Student: This nanobody is designed against a glutaredoxin family protein from Planctomycetota. How does it sit?

Target: MKIRIYSRQGCHLCEHAIDLVQSFRDDSEVVDVDSDPELIAQYGHRVPVIEIDGQSVLEGRIDESNVRRVLAEH

Starting nanobody: QVQLQESGGGLVQAGGSLKLSCTASGLVSSIIYMGWFRQIARKKREFVASIWTEDGSTNYLDSVKGRFIISRDDAKNTLYLQMNSLKPEDTAVYYCAAVISYYAGGPLKMKAYWGQGTQVTVSS

A model of the two together, with the target as the first chain:
């Protein structure tokens, strides 16, 4: 199971989502969309976005119960 | 559409400075992000620096932090990269990029645009 978190600098919702997901899976990858204009075009208005195995499963305001659910489903 | 034109590249000795410019035209009022990227020979294009138009927040590649300064002149629609303390490793083609946001009869959409690049060569 590969977990990816798309994030932007200065995004407080992103900081919360990263801390939360990484409390369950410290092997999750954080992707800074600022480093790629194509990622900004795809994710920049949606961040934070959680992908599991290439599928978007959560975005925006993310809470613990939803993280537990999507991790259990994969 | 947005068109981007880079300028200011050239040959400089190590320790020297250059200032790159990127002038934007077209739908410039829709630009939300601009950035500098570089292609070092035989390597993938890499991020150098970025600036968001809304709040002016900036980010830098770690190896250029403290040496390079990104800035914008909103009145001229021009992005700058002040490159100081240049090293031979900074030799690359430097590209300007911009992202616009727009509505097309539905949800907000975004699109990325690139310039054609300007060569920076740093001799030892």
């Amino acid at each position: 199971m590969k977990i990816r978190i798309y994030s932007r600098q200065g995004c407080h919702l992103c900081e919360h989502a990263i801390d939360l997901v990484q409390s369950f899976r410290d092997d999750s990858e954080v992707v800074d969309v600022d480093s790629d204009p194509e990622l900004i075009a795809q994710y920049g208005h949606r961040v934070p976005v959680i992908e599991i195995d290439g599928q978007s499963v959560l975005e925006g305001r993310i809470d613990e119960s939803n993280v537990r659910r999507v991790l259990a489903e994969h | 559409q947005v068109q981007l034109q880079e300028s200011g590249g050239g040959l400089v000795q190590a320790g020297g400075s250059l200032k790159l410019s990127c002038t934007a035209s077209g739908l410039v009022s829709s630009i939300i992000y601009m950035g500098w990227f570089r292609q070092i020979a035989r390597k993938k294009r890499e991020f150098v620096a970025s600036i968001w138009t809304e709040d002016g927040s900036t980010n830098y590649l770690d190896s250029v932090k403290g040496r390079f300064i990104i800035s914008r002149d909103d009145a001229k629609n021009t992005l700058y990269l002040q490159m100081n303390s240049l090293k031979p490793e900074d030799t690359a083609v430097y590209y300007c990029a911009a992202v616009i946001s727009y509505y097309a009869g539905g949800p907000l959409k975004m699109k990325a645009y690139w310039g054609q690049g300007t060569q920076v060569t740093v001799s030892s």

Tutor: No experiment stands behind these structures or outcomes; all are computed. Numbering runs sequentially along each chain, not by an antibody scheme.

The nanobody covers a largely helical patch. Its Phe37, Ala97, Val99, Ala112 and Trp114 surround target Pro37, while its Tyr33 and Trp52 meet target Asp34 and Ile40. At the edges, CDR2 reaches the target's Arg8 and Gln9 loop, and CDR3 reaches His45. Each step is compared with the parent, the best design so far.

Student: What about phenylalanine in place of the binder's Val99, serine in place of Leu108 and valine in place of Met110?

Tutor: That ranks worse, so the parent stays. These CDR3 residues cover target Pro37, Ile40, Ala41, Gly44 and His45, and the variant has no reliable pose. Phenylalanine may crowd the helix while the smaller side chains leave gaps.

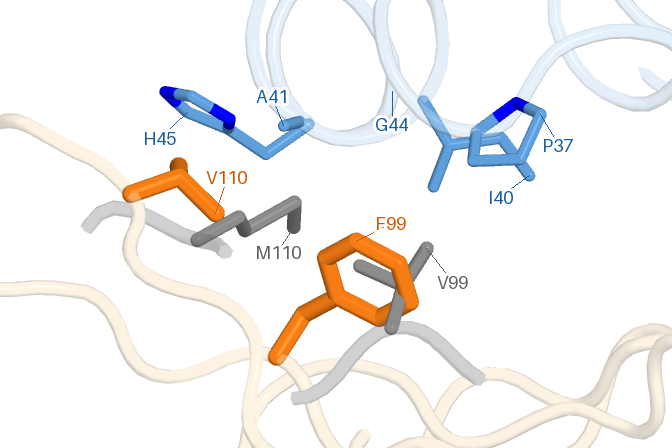
Valine for Met110 and phenylalanine for Val99 near target Pro37, Ile40, Ala41, Gly44 and His45, with old side chains gray, new ones orange and target residues blue. The close-ups each come from a single predicted structure, whose polar contacts are dashed; the text follows the consensus of the predictions, so the two can differ.

Student: And tryptophan in place of Tyr33, in CDR1?

Tutor: It ranks better and becomes the parent. Tyrosine hydrogen-bonds to the backbone of target Asp34 and touches Ile40; tryptophan gives up that bond and lies against Pro37 and Ile40. The pose shifts, taking binder Trp52 from target Arg8 toward Ala41 and His45. The broader ring probably covers this nonpolar patch more fully.

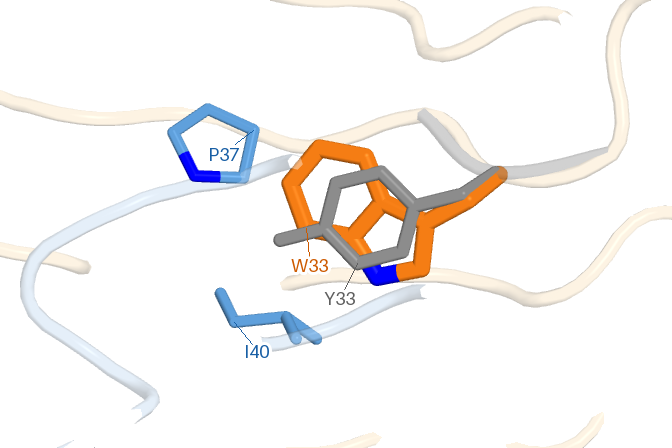
Tryptophan for Tyr33 beside target Pro37 and Ile40, with the old binder overlaid on the new pose.

Student: Phenylalanine in place of Trp52, asparagine in place of Ser57 and isoleucine in place of Val99?

Tutor: Far worse, and none is kept. In the parent, Trp52 lies along the target helix and hydrogen-bonds to His45, Ser57 grazes His45, and Val99 meets Pro37 and Ala41. No dependable pose emerges. Phenylalanine lacks tryptophan's breadth and ring NH, which may matter, though the substitutions cannot be separated.

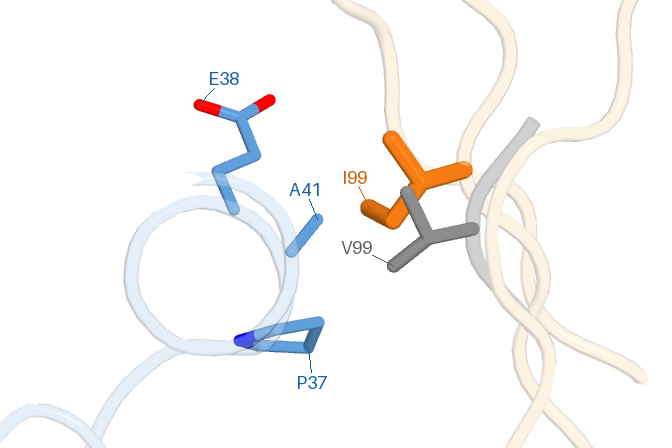
Isoleucine for Val99 near target Pro37, Glu38 and Ala41.

Student: Valine in place of Ile32, tyrosine in place of Met110 and histidine in place of Lys111?

Tutor: This set ranks better, and all three carry forward. Tyr110 rests on target Ala41 and Gln42, as methionine does. His111 skims Glu38 just as lysine does, and Val32 loses a faint touch on Ala41. An aromatic ring might cover small Ala41 well, but such similar contacts leave the gain unexplained.

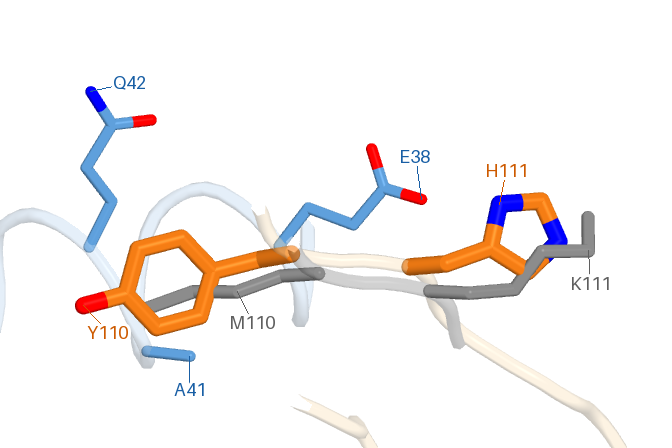
Tyrosine for Met110 and histidine for Lys111 near target Glu38, Ala41 and Gln42.

Student: Valine in place of Ser57, isoleucine in place of Thr58 and proline in place of Ala112?

Tutor: The variant ranks better, giving a new parent. The pose moves: Val57 now meets target Gln9, binder Trp33 hydrogen-bonds to Asp34, and Trp52 leaves Ala41 and His45. Ile58 makes no lasting contact. Pro112 stays against Pro37 and Glu38 but, having no backbone NH, loses alanine's hydrogen bond to Glu38. It may stiffen CDR3 in return, though no single substitution can take the credit.

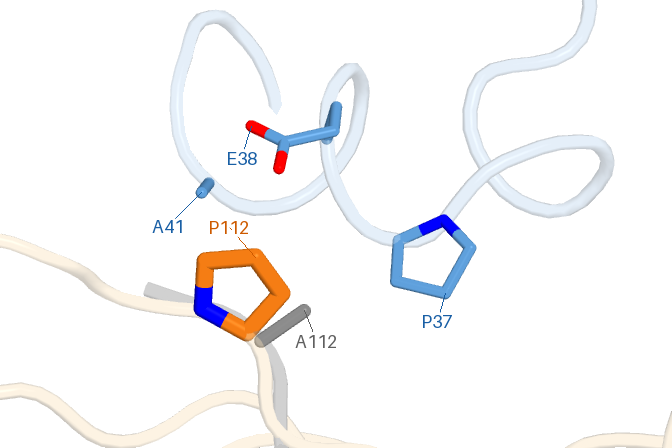
Proline for Ala112 near target Pro37, Glu38 and Ala41, with the old binder overlaid on the new pose.

Student: Glycine in place of Asp55, histidine in place of Val99 and glycine in place of Tyr110?

Tutor: That ranks far worse and is dropped. The parent's Asp55 forms a salt bridge with target Arg8, and Tyr110 covers Ala41 and His45. Glycine can do neither, while histidine brings a polar ring to Val99's nonpolar spot on Pro37, Ile40 and Ala41. Any of these could explain why the pose becomes uncertain.

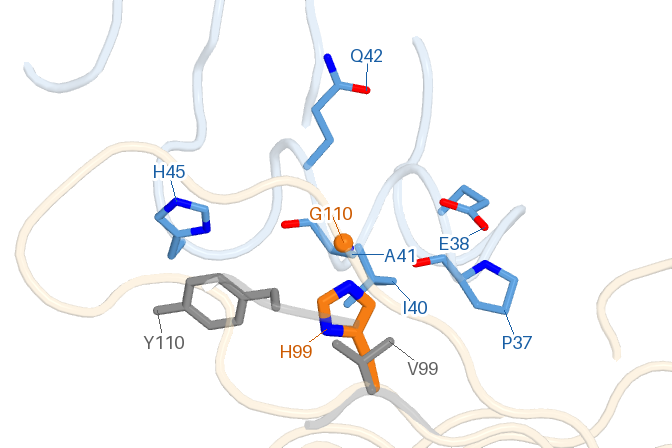
Histidine for Val99 and glycine for Tyr110, overlaid on the parent's pose near target Pro37, Glu38, Ile40, Ala41, Gln42 and His45.

Student: Threonine in place of Val28, glycine in place of Pro107 and glutamate in place of Lys109?

Tutor: Together they rank better and enter the parent. None of these CDR1 and CDR3 positions touches the target consistently, before or after, and binder Phe47 loses its contact with target Ser35. The contacts offer no explanation; loop shape or overall charge might be involved.

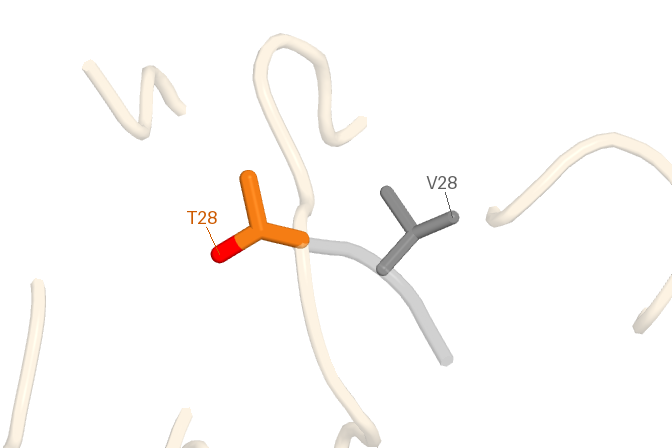
Threonine for Val28, with the old binder overlaid on the new pose and no target residue near enough to draw.

Student: Glutamine in place of Asp55, alone?

Tutor: It ranks far worse, so aspartate stays. Neutral glutamine only brushes target Arg8, and the salt bridge is gone. Binder Ser50 also loses its hydrogen bond to Asp34, and Trp52 its packing on Val33 and Asp34. This suggests that the charge pair holds much of CDR2 in position.

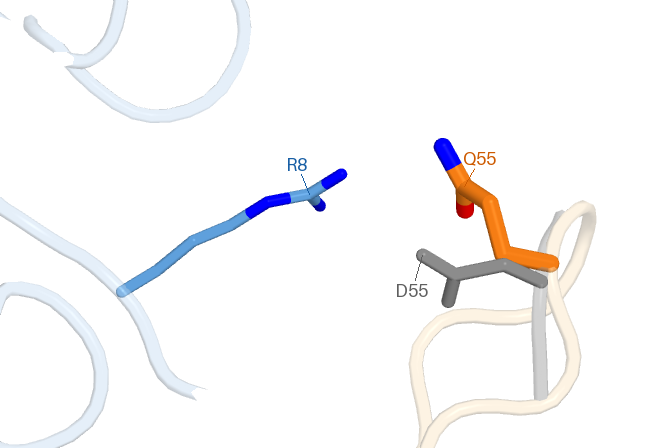
Glutamine for Asp55 beside target Arg8.

Student: Threonine in place of Val57?

Tutor: The ranking is about level, and the parent keeps valine. Valine lies against target Gln9 and Gly10; similarly shaped threonine keeps Gln9, loses Gly10 and hydrogen-bonds to Arg8. At this polar edge, the new bond may simply offset the lost packing.

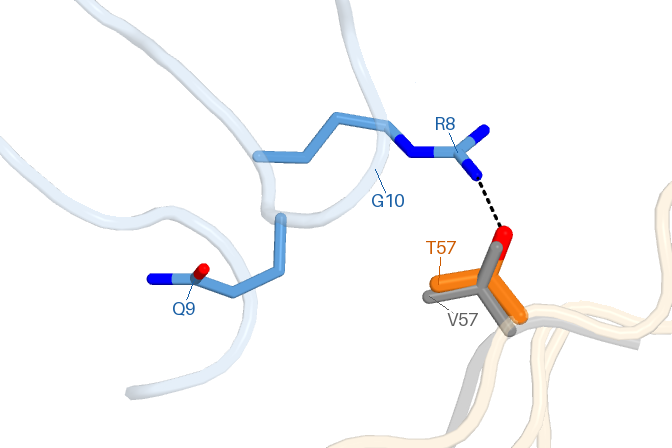
Threonine for Val57 near target Arg8, Gln9 and Gly10.

Student: Threonine in place of Ala97, at the base of CDR3?

Tutor: This one ranks worse and is set aside. Either residue only grazes target Pro37, but the neighbors rearrange. Binder Trp33 loses its hydrogen bond to Asp34, Phe47 moves from Asp34 to Ser35, and Phe37 leaves Ser35. Added packing of binder Asn59 on Asp34 seems not to compensate. Perhaps the branched side chain nudges the surrounding rings.

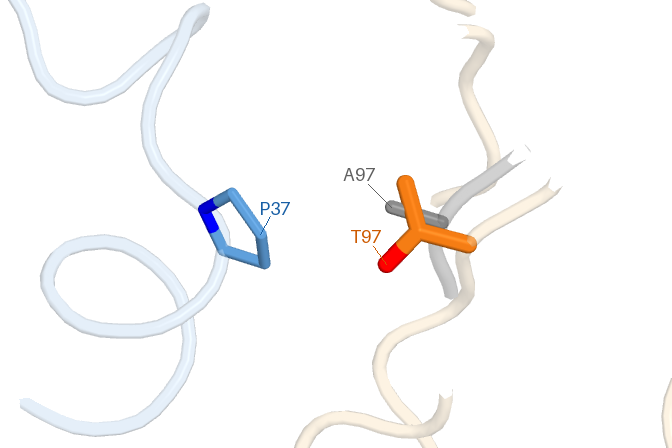
Threonine for Ala97 beside target Pro37.

Student: Phenylalanine in place of Asp55, tryptophan in place of Val57 and alanine in place of Asn59?

Tutor: The parent stands, as these rank worse. Phe55 makes no stable contact, and Trp57 leans on target Arg8, now without its salt bridge. Ala59 still touches Gln9, but the hydrogen bonds from binder positions 59 and 52 to Asp34 disappear. A new backbone bond from binder Tyr60 to Gln9 apparently cannot replace those polar contacts.

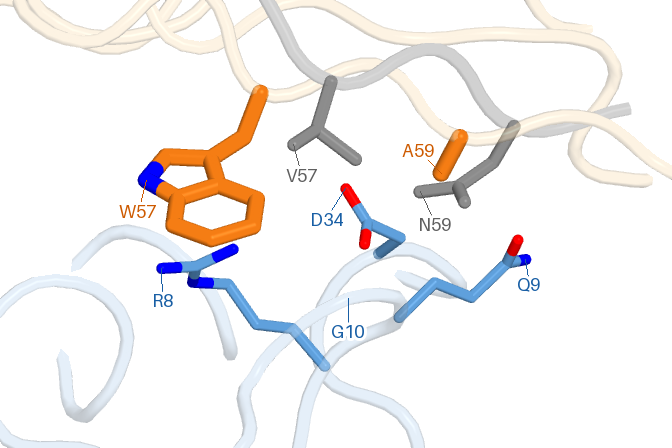
Tryptophan for Val57 and alanine for Asn59 near target Arg8, Gln9, Gly10 and Asp34.

Student: Tryptophan in place of Ser50, phenylalanine in place of Trp52 and tyrosine in place of Asp55?

Tutor: They rank far worse and are discarded. The parent's Ser50 and Trp52 both hydrogen-bond to target Asp34, and Asp55 pairs with Arg8. The variant has no trustworthy pose, plausibly because bulk replaces a small hydroxyl while a ring NH and a charge are removed.

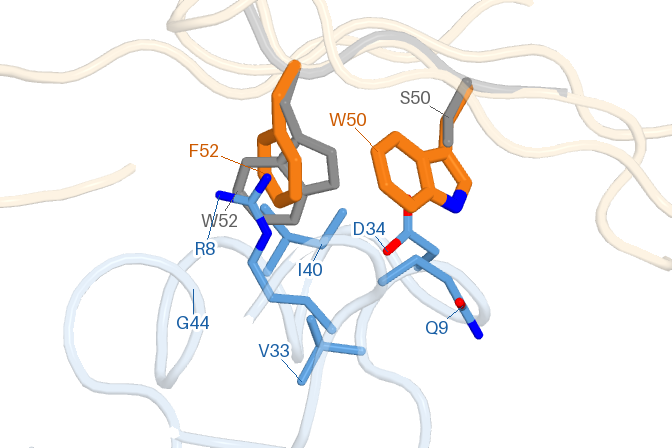
Phenylalanine for Trp52 and tryptophan for Ser50, overlaid on the parent's pose near target Arg8, Gln9, Val33, Asp34, Ile40 and Gly44.

Student: Asparagine in place of Trp33, tyrosine in place of Trp52 and isoleucine in place of Val99?

Tutor: Again far worse, leaving the parent unchanged. Both tryptophans combine a hydrogen bond to target Asp34 with packing on Ile40. Asparagine and tyrosine can donate such bonds, but probably not with the same geometry and coverage, and isoleucine adds bulk beside Pro37. With no convincing pose, this remains inference.

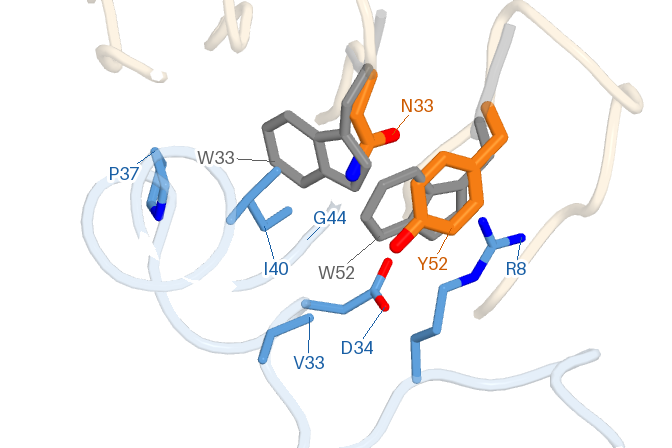
Tyrosine for Trp52 and asparagine for Trp33, overlaid on the parent's pose near target Arg8, Val33, Asp34, Pro37, Ile40 and Gly44.

Student: Tyrosine in place of Trp33, phenylalanine in place of Tyr110 and alanine in place of Pro112?

Tutor: The combination ranks far worse and is not kept. Phe110 preserves the contacts with target Ala41 and His45. Tyr33, however, loses Pro37 and bonds to the backbone of Asp34, while Ala112 loses Glu38. Binder Ser50 and Trp52 also loosen their hold on Asp34. That fits tryptophan's earlier advantage at 33, without isolating it.

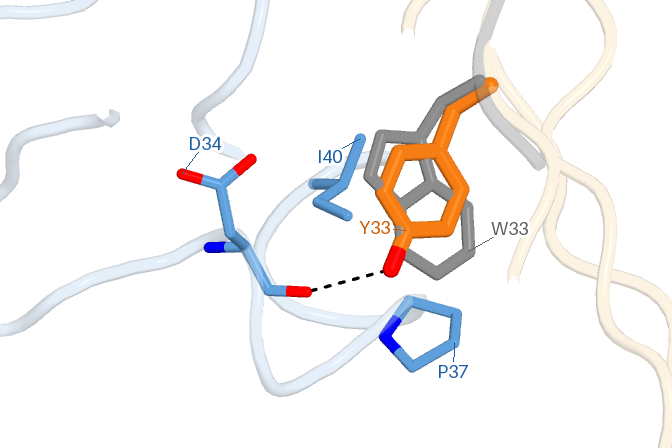
Tyrosine for Trp33 near target Asp34, Pro37 and Ile40.

Student: Valine in place of Thr28, tyrosine in place of Trp33 and serine in place of Val57?

Tutor: Restoring these starting residues ranks far worse, so the parent remains. The pose is too uncertain to read. Thr28 has no regular target contact, so suspicion falls more on losing Trp33 against target Pro37 and Ile40, or Val57 against Gln9 and Gly10.

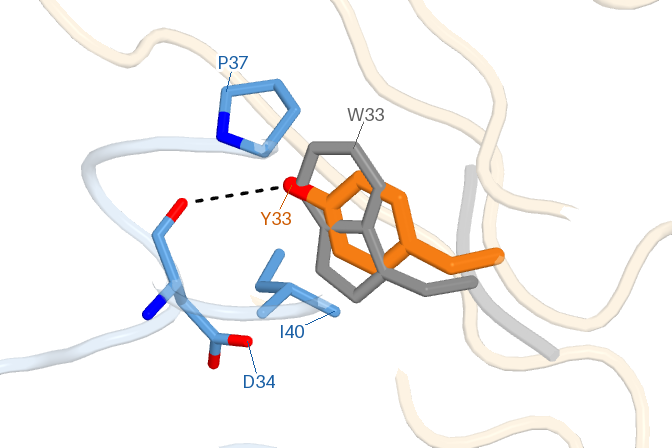
Tyrosine for Trp33 beside target Asp34, Pro37 and Ile40.

Student: Isoleucine in place of Trp52, glutamate in place of Asp55 and threonine in place of Asn59?

Tutor: These rank far worse and do not carry forward. No clear pose is found. Isoleucine cannot hydrogen-bond to target Asp34 as Trp52 does, and threonine may fall short of it where Asn59 reaches. Glutamate keeps the charge that pairs with Arg8 but is longer; its own effect is unknown.

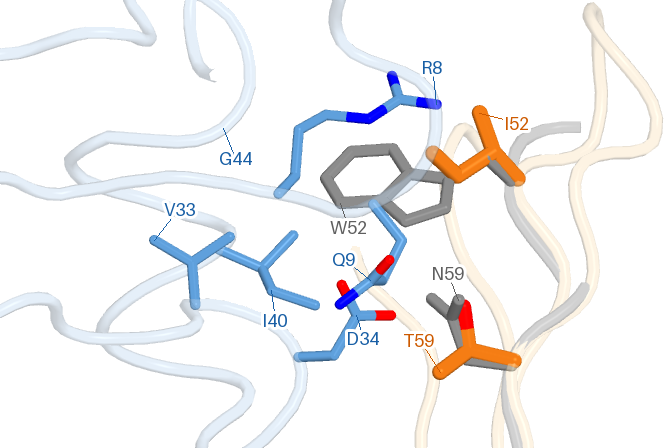
Isoleucine for Trp52 and threonine for Asn59, overlaid on the parent's pose near target Arg8, Gln9, Val33, Asp34, Ile40 and Gly44.

Student: Which design comes out best overall?

Tutor: The parent from step seven, which ranks far better than the start and has a confidently predicted interface. It carries Thr28, Val32, Trp33, Val57, Ile58, Gly107, Glu109, Tyr110, His111 and Pro112.

Final nanobody: QVQLQESGGGLVQAGGSLKLSCTASGLTSSIVWMGWFRQIARKKREFVASIWTEDGVINYLDSVKGRFIISRDDAKNTLYLQMNSLKPEDTAVYYCAAVISYYAGGGLEYHPYWGQGTQVTVSS

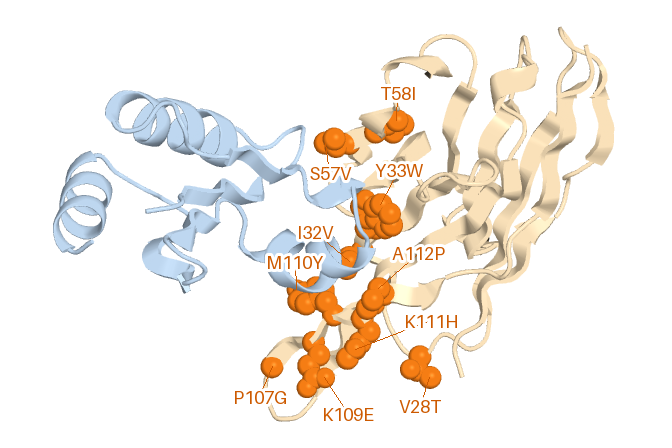
The final complex, with the target pale blue, the binder pale orange and side chains that differ from the start as orange spheres.

Student: So what does this target want from a binder?

Tutor: The predictions favor nonpolar cover over target Pro37, Ile40 and Ala41, supplied by binder Trp33, compact Val99, Tyr110 and Pro112, with framework Phe37 and Trp114 alongside. They favor hydrogen-bond donors around target Asp34, namely binder Trp33, Ser50, Trp52 and Asn59, and a negative charge at 55 facing target Arg8. Position 57 accepts valine or threonine beside target Gln9.

Single substitutions argue against neutralizing Asp55, enlarging Ala97 to threonine or keeping tyrosine at 33. Replacing Trp52 or enlarging Val99 also looks best avoided, although those changes rank worse only in combination with others.